The target is a carrier domain-containing protein from Betaproteobacteria, possibly just one domain of it. The site, approached here by a nanobody, spans helices and loops that mix hydrophobic side chains, acidic residues and exposed backbone.

Target sequence: MSEQILKEVLALLDEVLSLDGRALGFSADTPLLGDLPELDSMAVIAVIHEIEARFGIEVPDDEVDGNSFASVATVVDFVERLTARQQG

Starting nanobody: QLQLVESGGGLVQAGGSLRLSCTASGFTHTVGWFRQGPGKEREFVASILVLIKYPYYADSVKGRFTISRDNAKNTLYLQMNSLKSEDTAVYYCATSDSKNVRTTPVEEYGYWGKGTRVTVSS

Structure prediction before any mutation:
């Protein structure tokens, strides 16, 4: 797991979800979808759009899957996978 | 006006399987499956957040039932395995404007299908 991507994902979550710094206390194991009230269906779409902007990638429709947002770790894995695919 | 149509119900032996379909002119954020057994109230079975393909299941069906979507069509499926007599009910699909992960109350659903009958014989 890339520590740089983890750091950027936490900052992104904090901003998009208006957590007011609470994401600084998150770790890779922190559960998200289904456990964080601020993360609803449309919030996931907003996070995806921000991931596209900050990491300079495109997220195709077949990669839009709520399971990628189960935890901080799964979001980082999602970002790592897509950046690797589009740089190869 | 949203229109939802269920299909795939029928008679099946205990331990068997059925796949229900819900075809809609459009879905909102959440699609749910509910069921009503004889003399009982309508109860939550399963739901899915459509845009992000994220399902939630009642404990009584978890591990036996699976929601899926046809990527190219406005059709959702409920695959029902290991059926039991207590699964006998009329099954309804419904849609809700709720964006929440776990939208289980009947009152949250604004558009309903007519239902499809499932009978599980012993």
């Amino acid at each position: 797991m890339s520590e740089q991507i983890l750091k950027e994902v936490l900052a992104l979550l904090d901003e998009v979800l208006s957590l007011d710094g609470r994401a600084l206390g998150f770790s890779a194991d922190t559960p998200l979808l289904g456990d964080l009230p601020e993360l609803d269906s449309m919030a996931v779409i907003a996070v995806i759009h921000e991931i596209e902007a900050r990491f300079g990638i495109e997220v195709p429709d077949d990669e839009v899957d709520g399971n990628s947002f189960a935890s901080v770790a799964t979001v980082v894995d999602f970002v790592e996978r897509l950046t690797a695919r589009q740089q190869g | 006006q949203l229109q939802l149509v269920e299909s795939g119900g029928g008679l099946v032996q205990a331990g068997g399987s059925l796949r229900l379909s819900c075809t809609a002119s459009g879905f909102t954020h959440t699609v749910g499956w509910f069921r009503q057994g004889p003399g009982k109230e309508r109860e939550f079975v399963a739901s899915i957040l459509v845009l992000i393909k994220y399902p939630y299941y009642a404990d009584s069906v978890k591990g036996r039932f699976t929601i899926s979507r046809d990527n190219a069509k406005n059709t959702l499926y409920l695959q029902m395995n290991s059926l039991k007599s207590e699964d006998t009910a009329v099954y309804y699909c419904a849609t809700s404007d709720s964006k929440n992960v776990r939208t289980t109350p009947v009152e949250e659903y604004g558009y309903w299908g007519k239902g499809t009958r499932v009978t599980v014989s012993s």

Every structure and every verdict on binding here comes from prediction, not measurement. Numbering runs sequentially along each chain rather than by an antibody scheme. Target residues are marked as such; all others are the nanobody's.

Initially, CDR2 sets Ile52 against target Leu33, Ser41, Val44 and Gly66, and Tyr54 against target Leu33, Gly66 and Asn67. In CDR3, Lys99 lies along target Asp40, Ser41 and Met42, while Val101 and Arg102 meet the target loop around Gly34. Each mutant is made from and compared with the parent sequence, the best design so far.

## Mutant 1

What does Lys99His + Gly110Tyr do in CDR3?

Result: Predicted affinity is about the same, and the parent sequence stays. Histidine keeps lysine's contacts with target Asp40 and Met42 and its backbone hydrogen bond with target Ser41, adding a side-chain bond to that serine. Tyr110 makes no lasting contact, and His29 loses target Met42, possibly offsetting any gain.

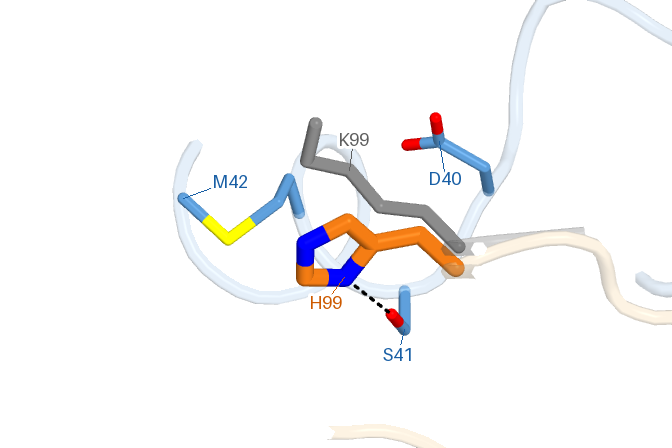
Lys99His is shown with target Asp40, Ser41 and Met42, the old side chain gray, the new orange and the target's residues blue. In every panel, a dashed line is a polar contact in that particular model; some don't hold up in repeat predictions, and the text doesn't count them.

## Mutant 2

How does Ile52Leu + Asn100Tyr fare?

Result: The modelled interface deteriorates sharply, leaving no reliable pose. Ile52 combined hydrophobic packing with a backbone hydrogen bond to target Gly66, whereas Asn100 had no steady contact. Leucine's different branching may spoil the fit, but the bulky tyrosine could also be responsible.

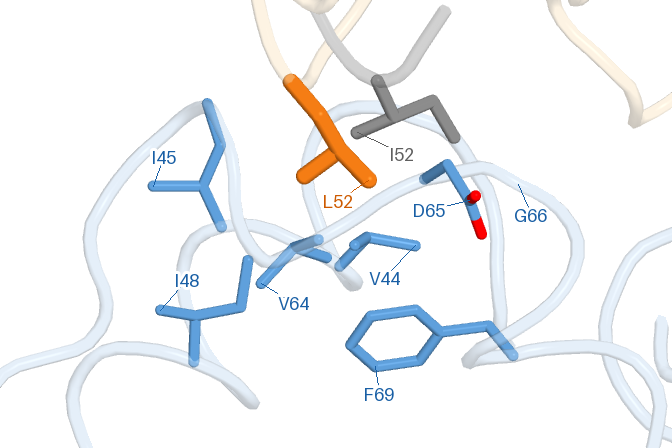
Ile52Leu is shown with target residues including Val44, Ile45 and Gly66.

## Mutant 3

What follows from placing aromatics in CDR3 with Lys99Tyr + Val101Trp?

Result: Predicted affinity is much lower. Val101 rested against target Leu33 and Gly34, where tryptophan may be too large, and tyrosine may fit poorly beside target Met42. With no dependable pose, neither explanation can be confirmed.

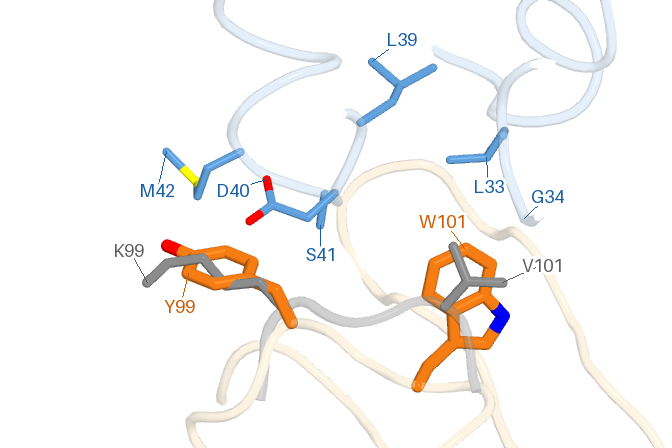
Lys99Tyr + Val101Trp is overlaid on the parent's pose, with target Leu33, Gly34 and Met42.

## Mutant 4

What happens with Ile52Lys + Lys53Val in CDR2?

Result: The pair is computed to be highly unfavorable, and placement becomes uncertain. Lys52 would bring charge to the hydrophobic patch at target Leu33 and Val44. Valine's side chain cannot replace Lys53's hydrogen bonds to the backbone of target Asp61 and Val64.

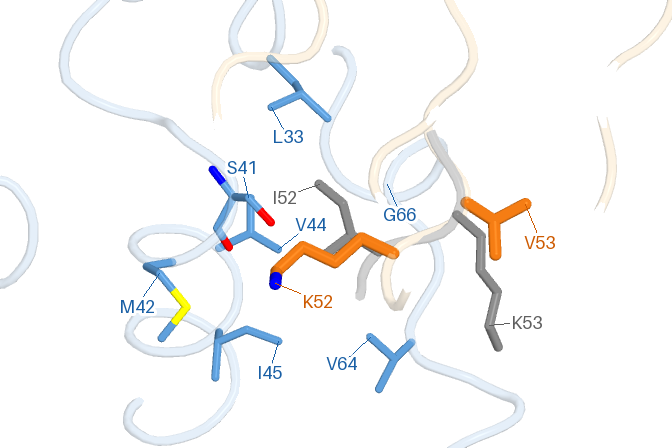
Ile52Lys + Lys53Val is overlaid on the parent's pose, with target Leu33, Val44 and Val64.

## Mutant 5

How does the interface respond to Tyr54His + Lys99Ile?

Result: It deteriorates greatly in the model, which cannot place the nanobody confidently. Histidine offers less surface than tyrosine to target Leu33, Gly66 and Asn67, while branched isoleucine might disturb the backbone pairing with target Ser41.

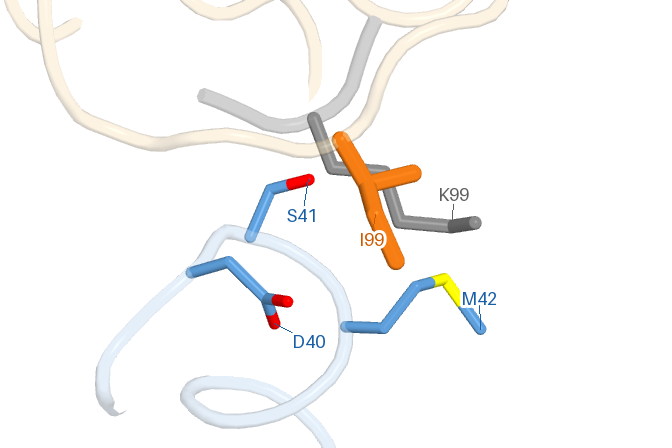
Lys99Ile appears with target Asp40, Ser41 and Met42.

## Mutant 6

Where does Ile52Phe + Tyr54Glu take predicted affinity?

Result: It is far lower, with no trustworthy pose. Phenylalanine remains hydrophobic but may crowd target Val44. Glutamate removes the ring that lay against target Leu33 and brings negative charge to an already acidic site.

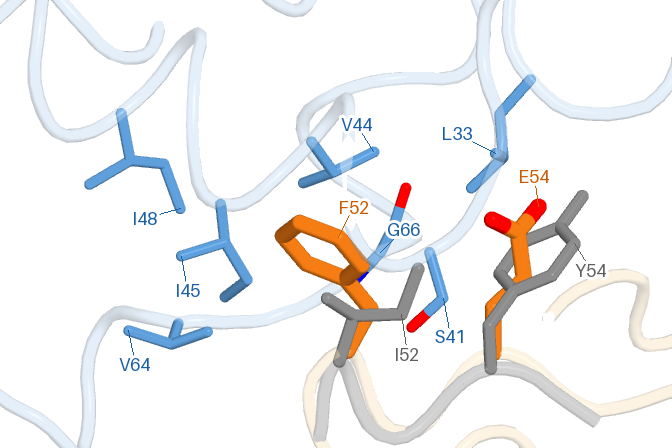
Ile52Phe + Tyr54Glu is laid onto the parent's pose, with target Leu33, Val44 and Gly66.

## Mutant 7

What is the effect of Leu49Gln + Tyr54Val, both in CDR2?

Result: These swaps are computed to be strongly unfavorable. Leu49 touched target Ser41, and glutamine makes that position polar; valine probably cannot span the surface Tyr54 covered. The pose is too uncertain to reveal new contacts.

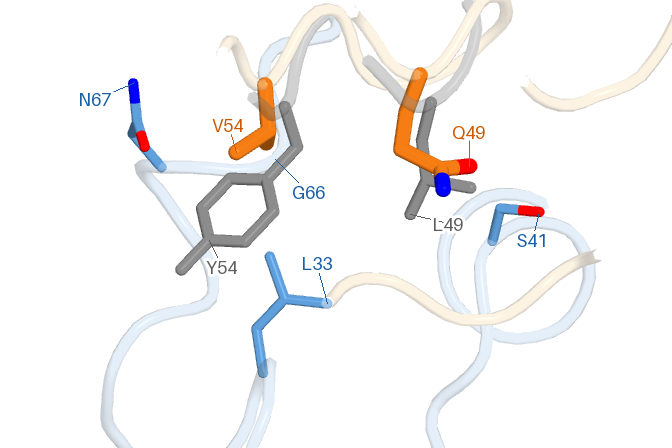
Leu49Gln + Tyr54Val appears with target Leu33, Ser41, Gly66 and Asn67.

## Mutant 8

What comes of the polar pair Tyr54Asp + Val101Gln?

Result: The modelled interface deteriorates severely, and no clear pose emerges. Both original side chains leaned on target Leu33, so polar replacements plausibly deprive that leucine of hydrophobic cover from CDR2 and CDR3 at once.

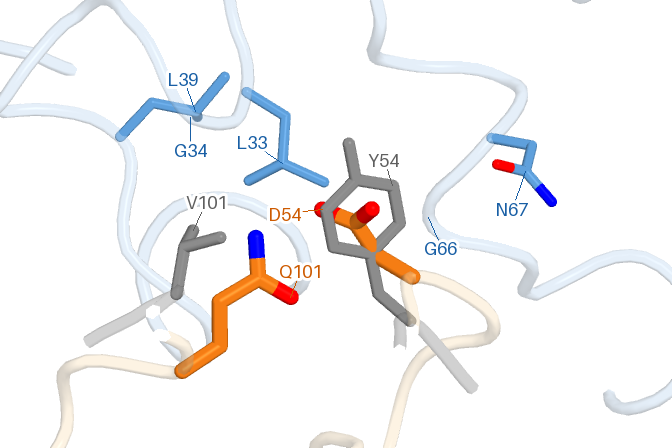
Tyr54Asp + Val101Gln is overlaid on the parent's pose, with target Leu33, Gly34 and Asn67.

## Mutant 9

How does Leu49Arg + Tyr54Phe compare with the parent sequence?

Result: Predicted affinity is much lower, and the placement is unreliable. Phenylalanine keeps the ring that met target Leu33, so suspicion falls on the long, charged arginine near target Ser41. A role for tyrosine's hydroxyl cannot be excluded, however.

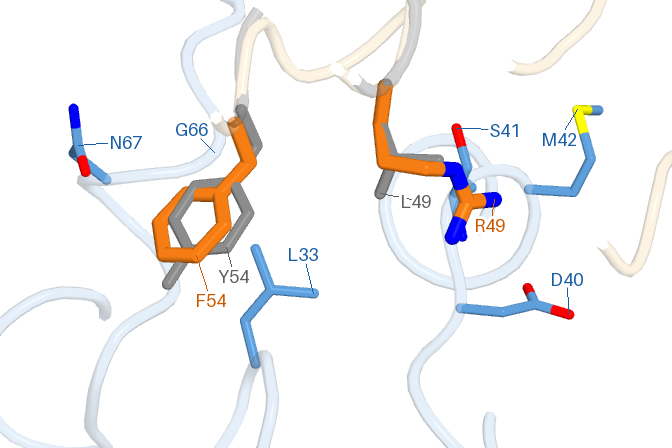
Leu49Arg + Tyr54Phe is laid onto the parent's pose, with target Leu33, Ser41 and Asn67.

## Mutant 10

What does Lys99His + Pro105Arg do in CDR3?

Result: The modelled interface improves, and both swaps enter the parent sequence. As in mutant 1, His99 keeps lysine's contacts and adds a hydrogen bond to target Ser41, while His29 loses target Met42. Arg105 has no steady partner, so contacts do not explain the different outcomes. Altered loop flexibility or attraction to the acidic target might contribute.

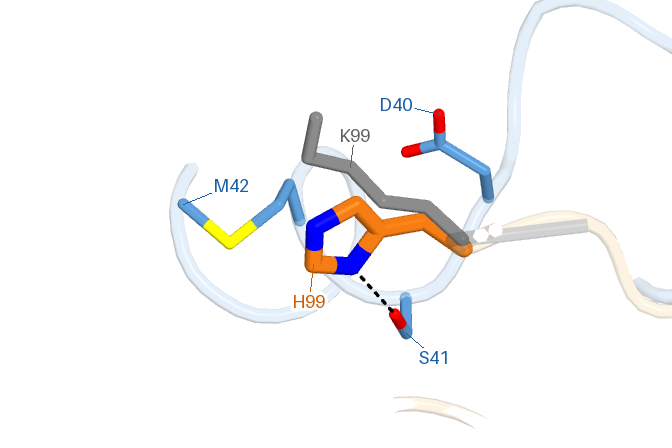
Lys99His is drawn with target Asp40, Ser41 and Met42.

## Mutant 11

What happens with His99Phe + Gly110Ala?

Result: Predicted affinity is lower. Phenylalanine still lies against target Asp40 and Met42 and bonds to target Ser41 through its backbone, but its ring cannot supply histidine's hydrogen bond. That loss is a plausible cause, although Ala110, without steady contact, could act indirectly.

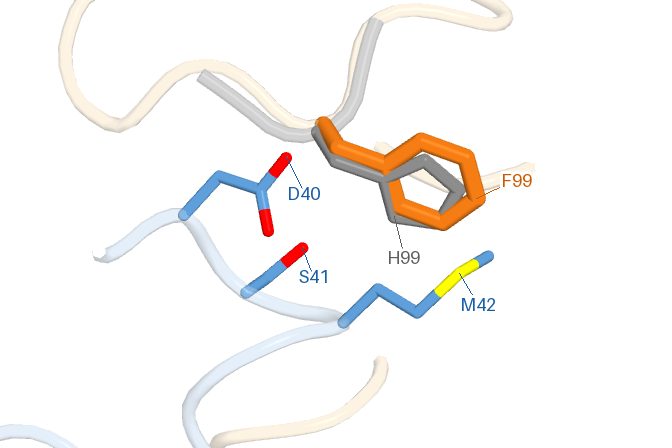
His99Phe is shown with target Asp40, Ser41 and Met42.

## Mutant 12

How does Lys53Val + Arg102Ser fare?

Result: The combination is computed to be very unfavorable, with no convincing pose. Lys53 reached the backbone of target Asp61 and Val64, and Arg102 that of target Gly34. The shorter replacements probably forfeit those hydrogen bonds, and they remove positive charge facing an acidic surface.

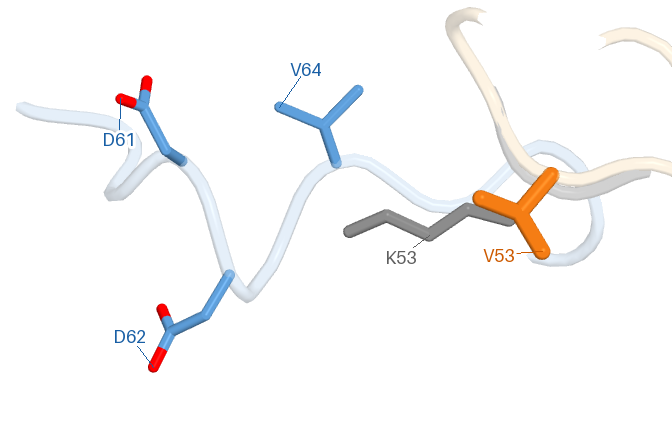
Lys53Val appears with target Asp61, Asp62 and Val64.

## Mutant 13

What follows from Leu49His + Lys53Arg?

Result: The modelled interface deteriorates steeply, and the pose is unresolved. Arginine preserves charge, but its broad tip may not meet the target backbone as lysine's does. Alternatively, histidine may sit poorly against target Ser41.

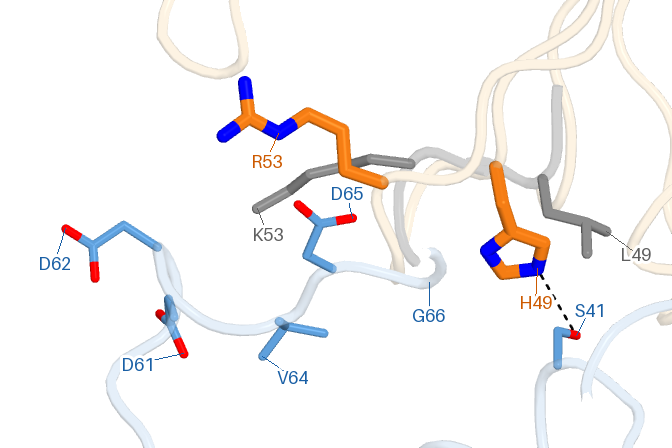
Leu49His + Lys53Arg is drawn with target Ser41, Asp61 and Val64.

## Mutant 14

What does Ile52Asn + His99Thr do to predicted affinity?

Result: It is far lower, and the nanobody has no dependable placement. Asparagine is probably too polar for target Leu33 and Val44, while threonine lacks the ring that histidine presented along target Asp40, Ser41 and Met42.

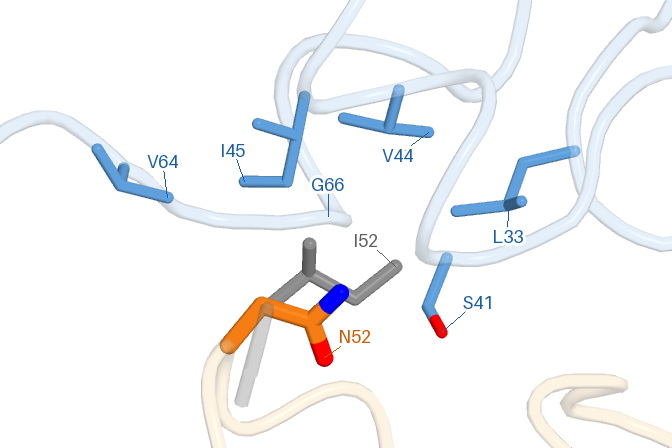
Ile52Asn is overlaid on the parent's pose, with target Leu33, Val44 and Gly66.

## Mutant 15

How does His29Asp + Val31Met, in the CDR1 region, change things?

Result: Predicted affinity is higher, and both swaps are carried forward. His29 no longer had a steady contact, whereas Asp29 hydrogen-bonds to target Ser41, whose hydroxyl suits a carboxylate partner. His99 also gains a backbone bond to that serine. This network may explain the gain, though Met31, which like valine makes no lasting contact, could help shape the loop.

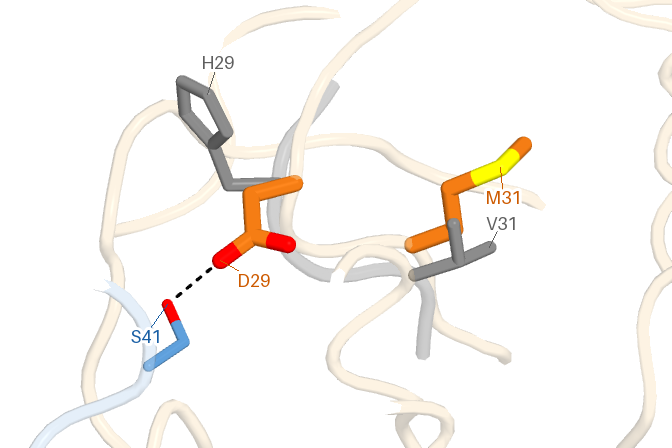
His29Asp + Val31Met is shown with target Ser41.

## Mutant 16

What comes of His99Phe + Asn100His?

Result: The pair is computed to be strongly unfavorable. Phe99 retains the packing and backbone bonds but loses the side-chain bond to target Ser41, while His100 only grazes target Asp40, as asparagine did. Alongside mutant 11, this suggests that a ring at 99 does better with polar atoms, although neither mutant isolates that swap.

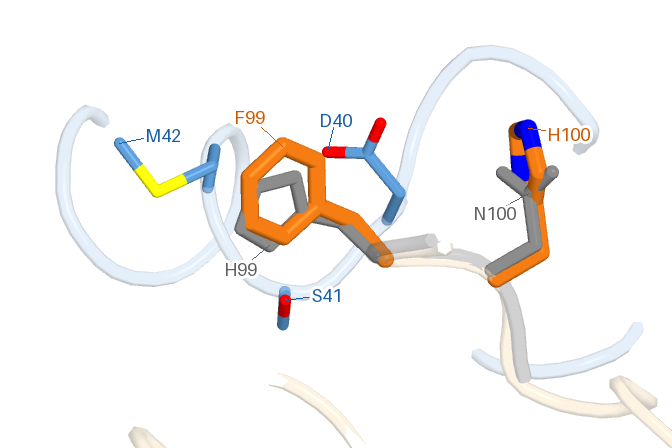
His99Phe + Asn100His appears with target Asp40, Ser41 and Met42.

## Mutant 17

What is the effect of the smaller side chains in Thr28Ser + Leu49Thr?

Result: The modelled interface improves, making this the parent sequence. Thr49 merely brushes target Ser41, where leucine packed, and position 28 in CDR1 has no steady contact before or after. Arg102 takes over from Val101 in packing against target Gly34. Less bulk may give the network around target Ser41 more room, but the contacts offer no clear explanation.

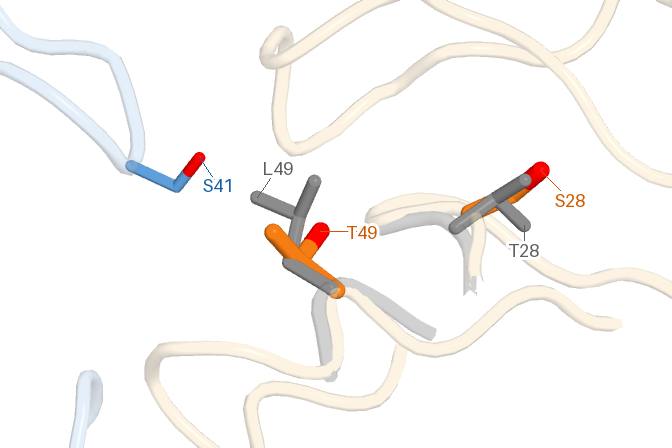
Thr28Ser + Leu49Thr is drawn with target Ser41.

## Mutant 18

How does Ile52Lys + His99Arg fare against this acidic target?

Result: Predicted affinity is much lower, without a reliable pose. In this parent, Ile52 touches target Ile45 as well as target Leu33 and Val44, so lysine would face hydrophobic surroundings despite the target's overall charge. Arginine may also disrupt histidine's bonding to target Ser41.

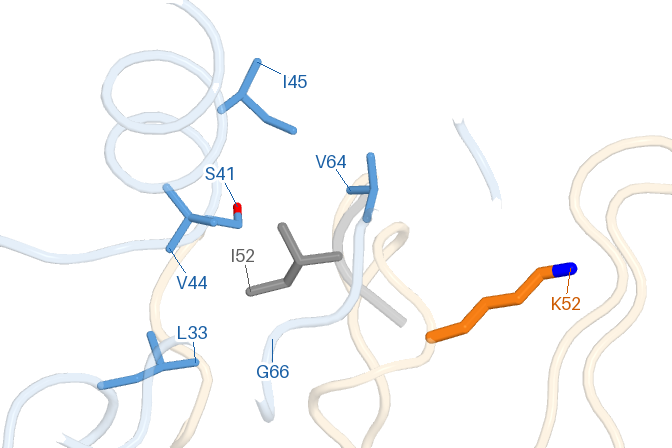
Ile52Lys is laid onto the parent's pose, with target Leu33, Val44 and Ile45.

## Mutant 19

What happens with Ile52Tyr + His99Leu?

Result: The modelled interface deteriorates greatly, and placement is uncertain. Tyrosine may be too large for isoleucine's space by target Val44 and Ile45, and leucine's side chain cannot hydrogen-bond to target Ser41.

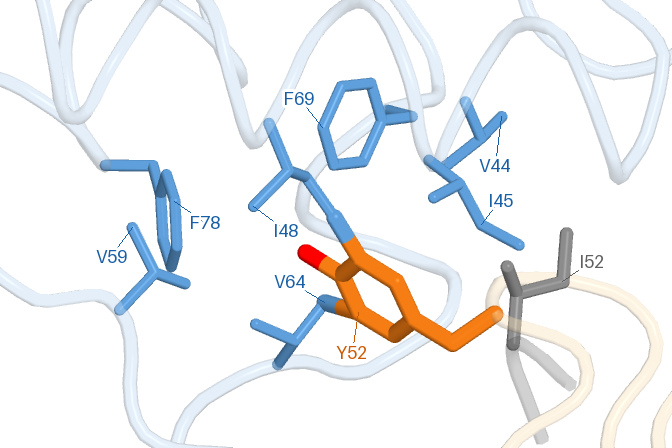
Ile52Tyr is shown with target residues including Val44, Ile45 and Phe69.

## What the predictions favor

The best design is mutant 17, which carries Thr28Ser + His29Asp + Val31Met + Leu49Thr + Lys99His + Pro105Arg. Its interface is confidently modelled, and its predicted affinity is far higher than the starting nanobody's.

Final nanobody: QLQLVESGGGLVQAGGSLRLSCTASGFSDTMGWFRQGPGKEREFVASITVLIKYPYYADSVKGRFTISRDNAKNTLYLQMNSLKSEDTAVYYCATSDSHNVRTTRVEEYGYWGKGTRVTVSS

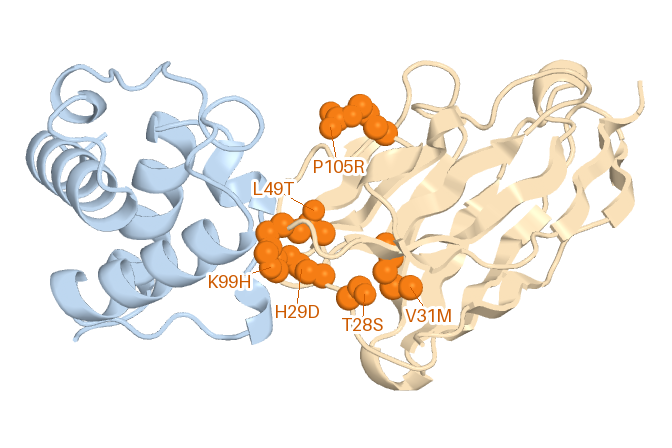
The whole final complex shows the target in pale blue and the nanobody in pale orange, with side chains that differ from the start as orange spheres.

The predictions favor hydrophobic cover for target Leu33, Val44 and Ile45. Compact, branched Ile52 provides it while pairing its backbone with target Gly66, and aromatic Tyr54 and small, nonpolar Val101 join it at target Leu33. Around target Ser41, they favor hydrogen-bonding side chains, Asp29 and His99, with a small threonine at 49. Long, positive Lys53 and Arg102 reach exposed target backbone.

Because swaps came in pairs, these individual preferences remain inferences. On that evidence, the predictions favor avoiding charge, polarity or a different shape at 52, smaller or acidic residues at 54, bulky polar residues at 49, nonpolar residues at 99, and shorter side chains at 53 and 102.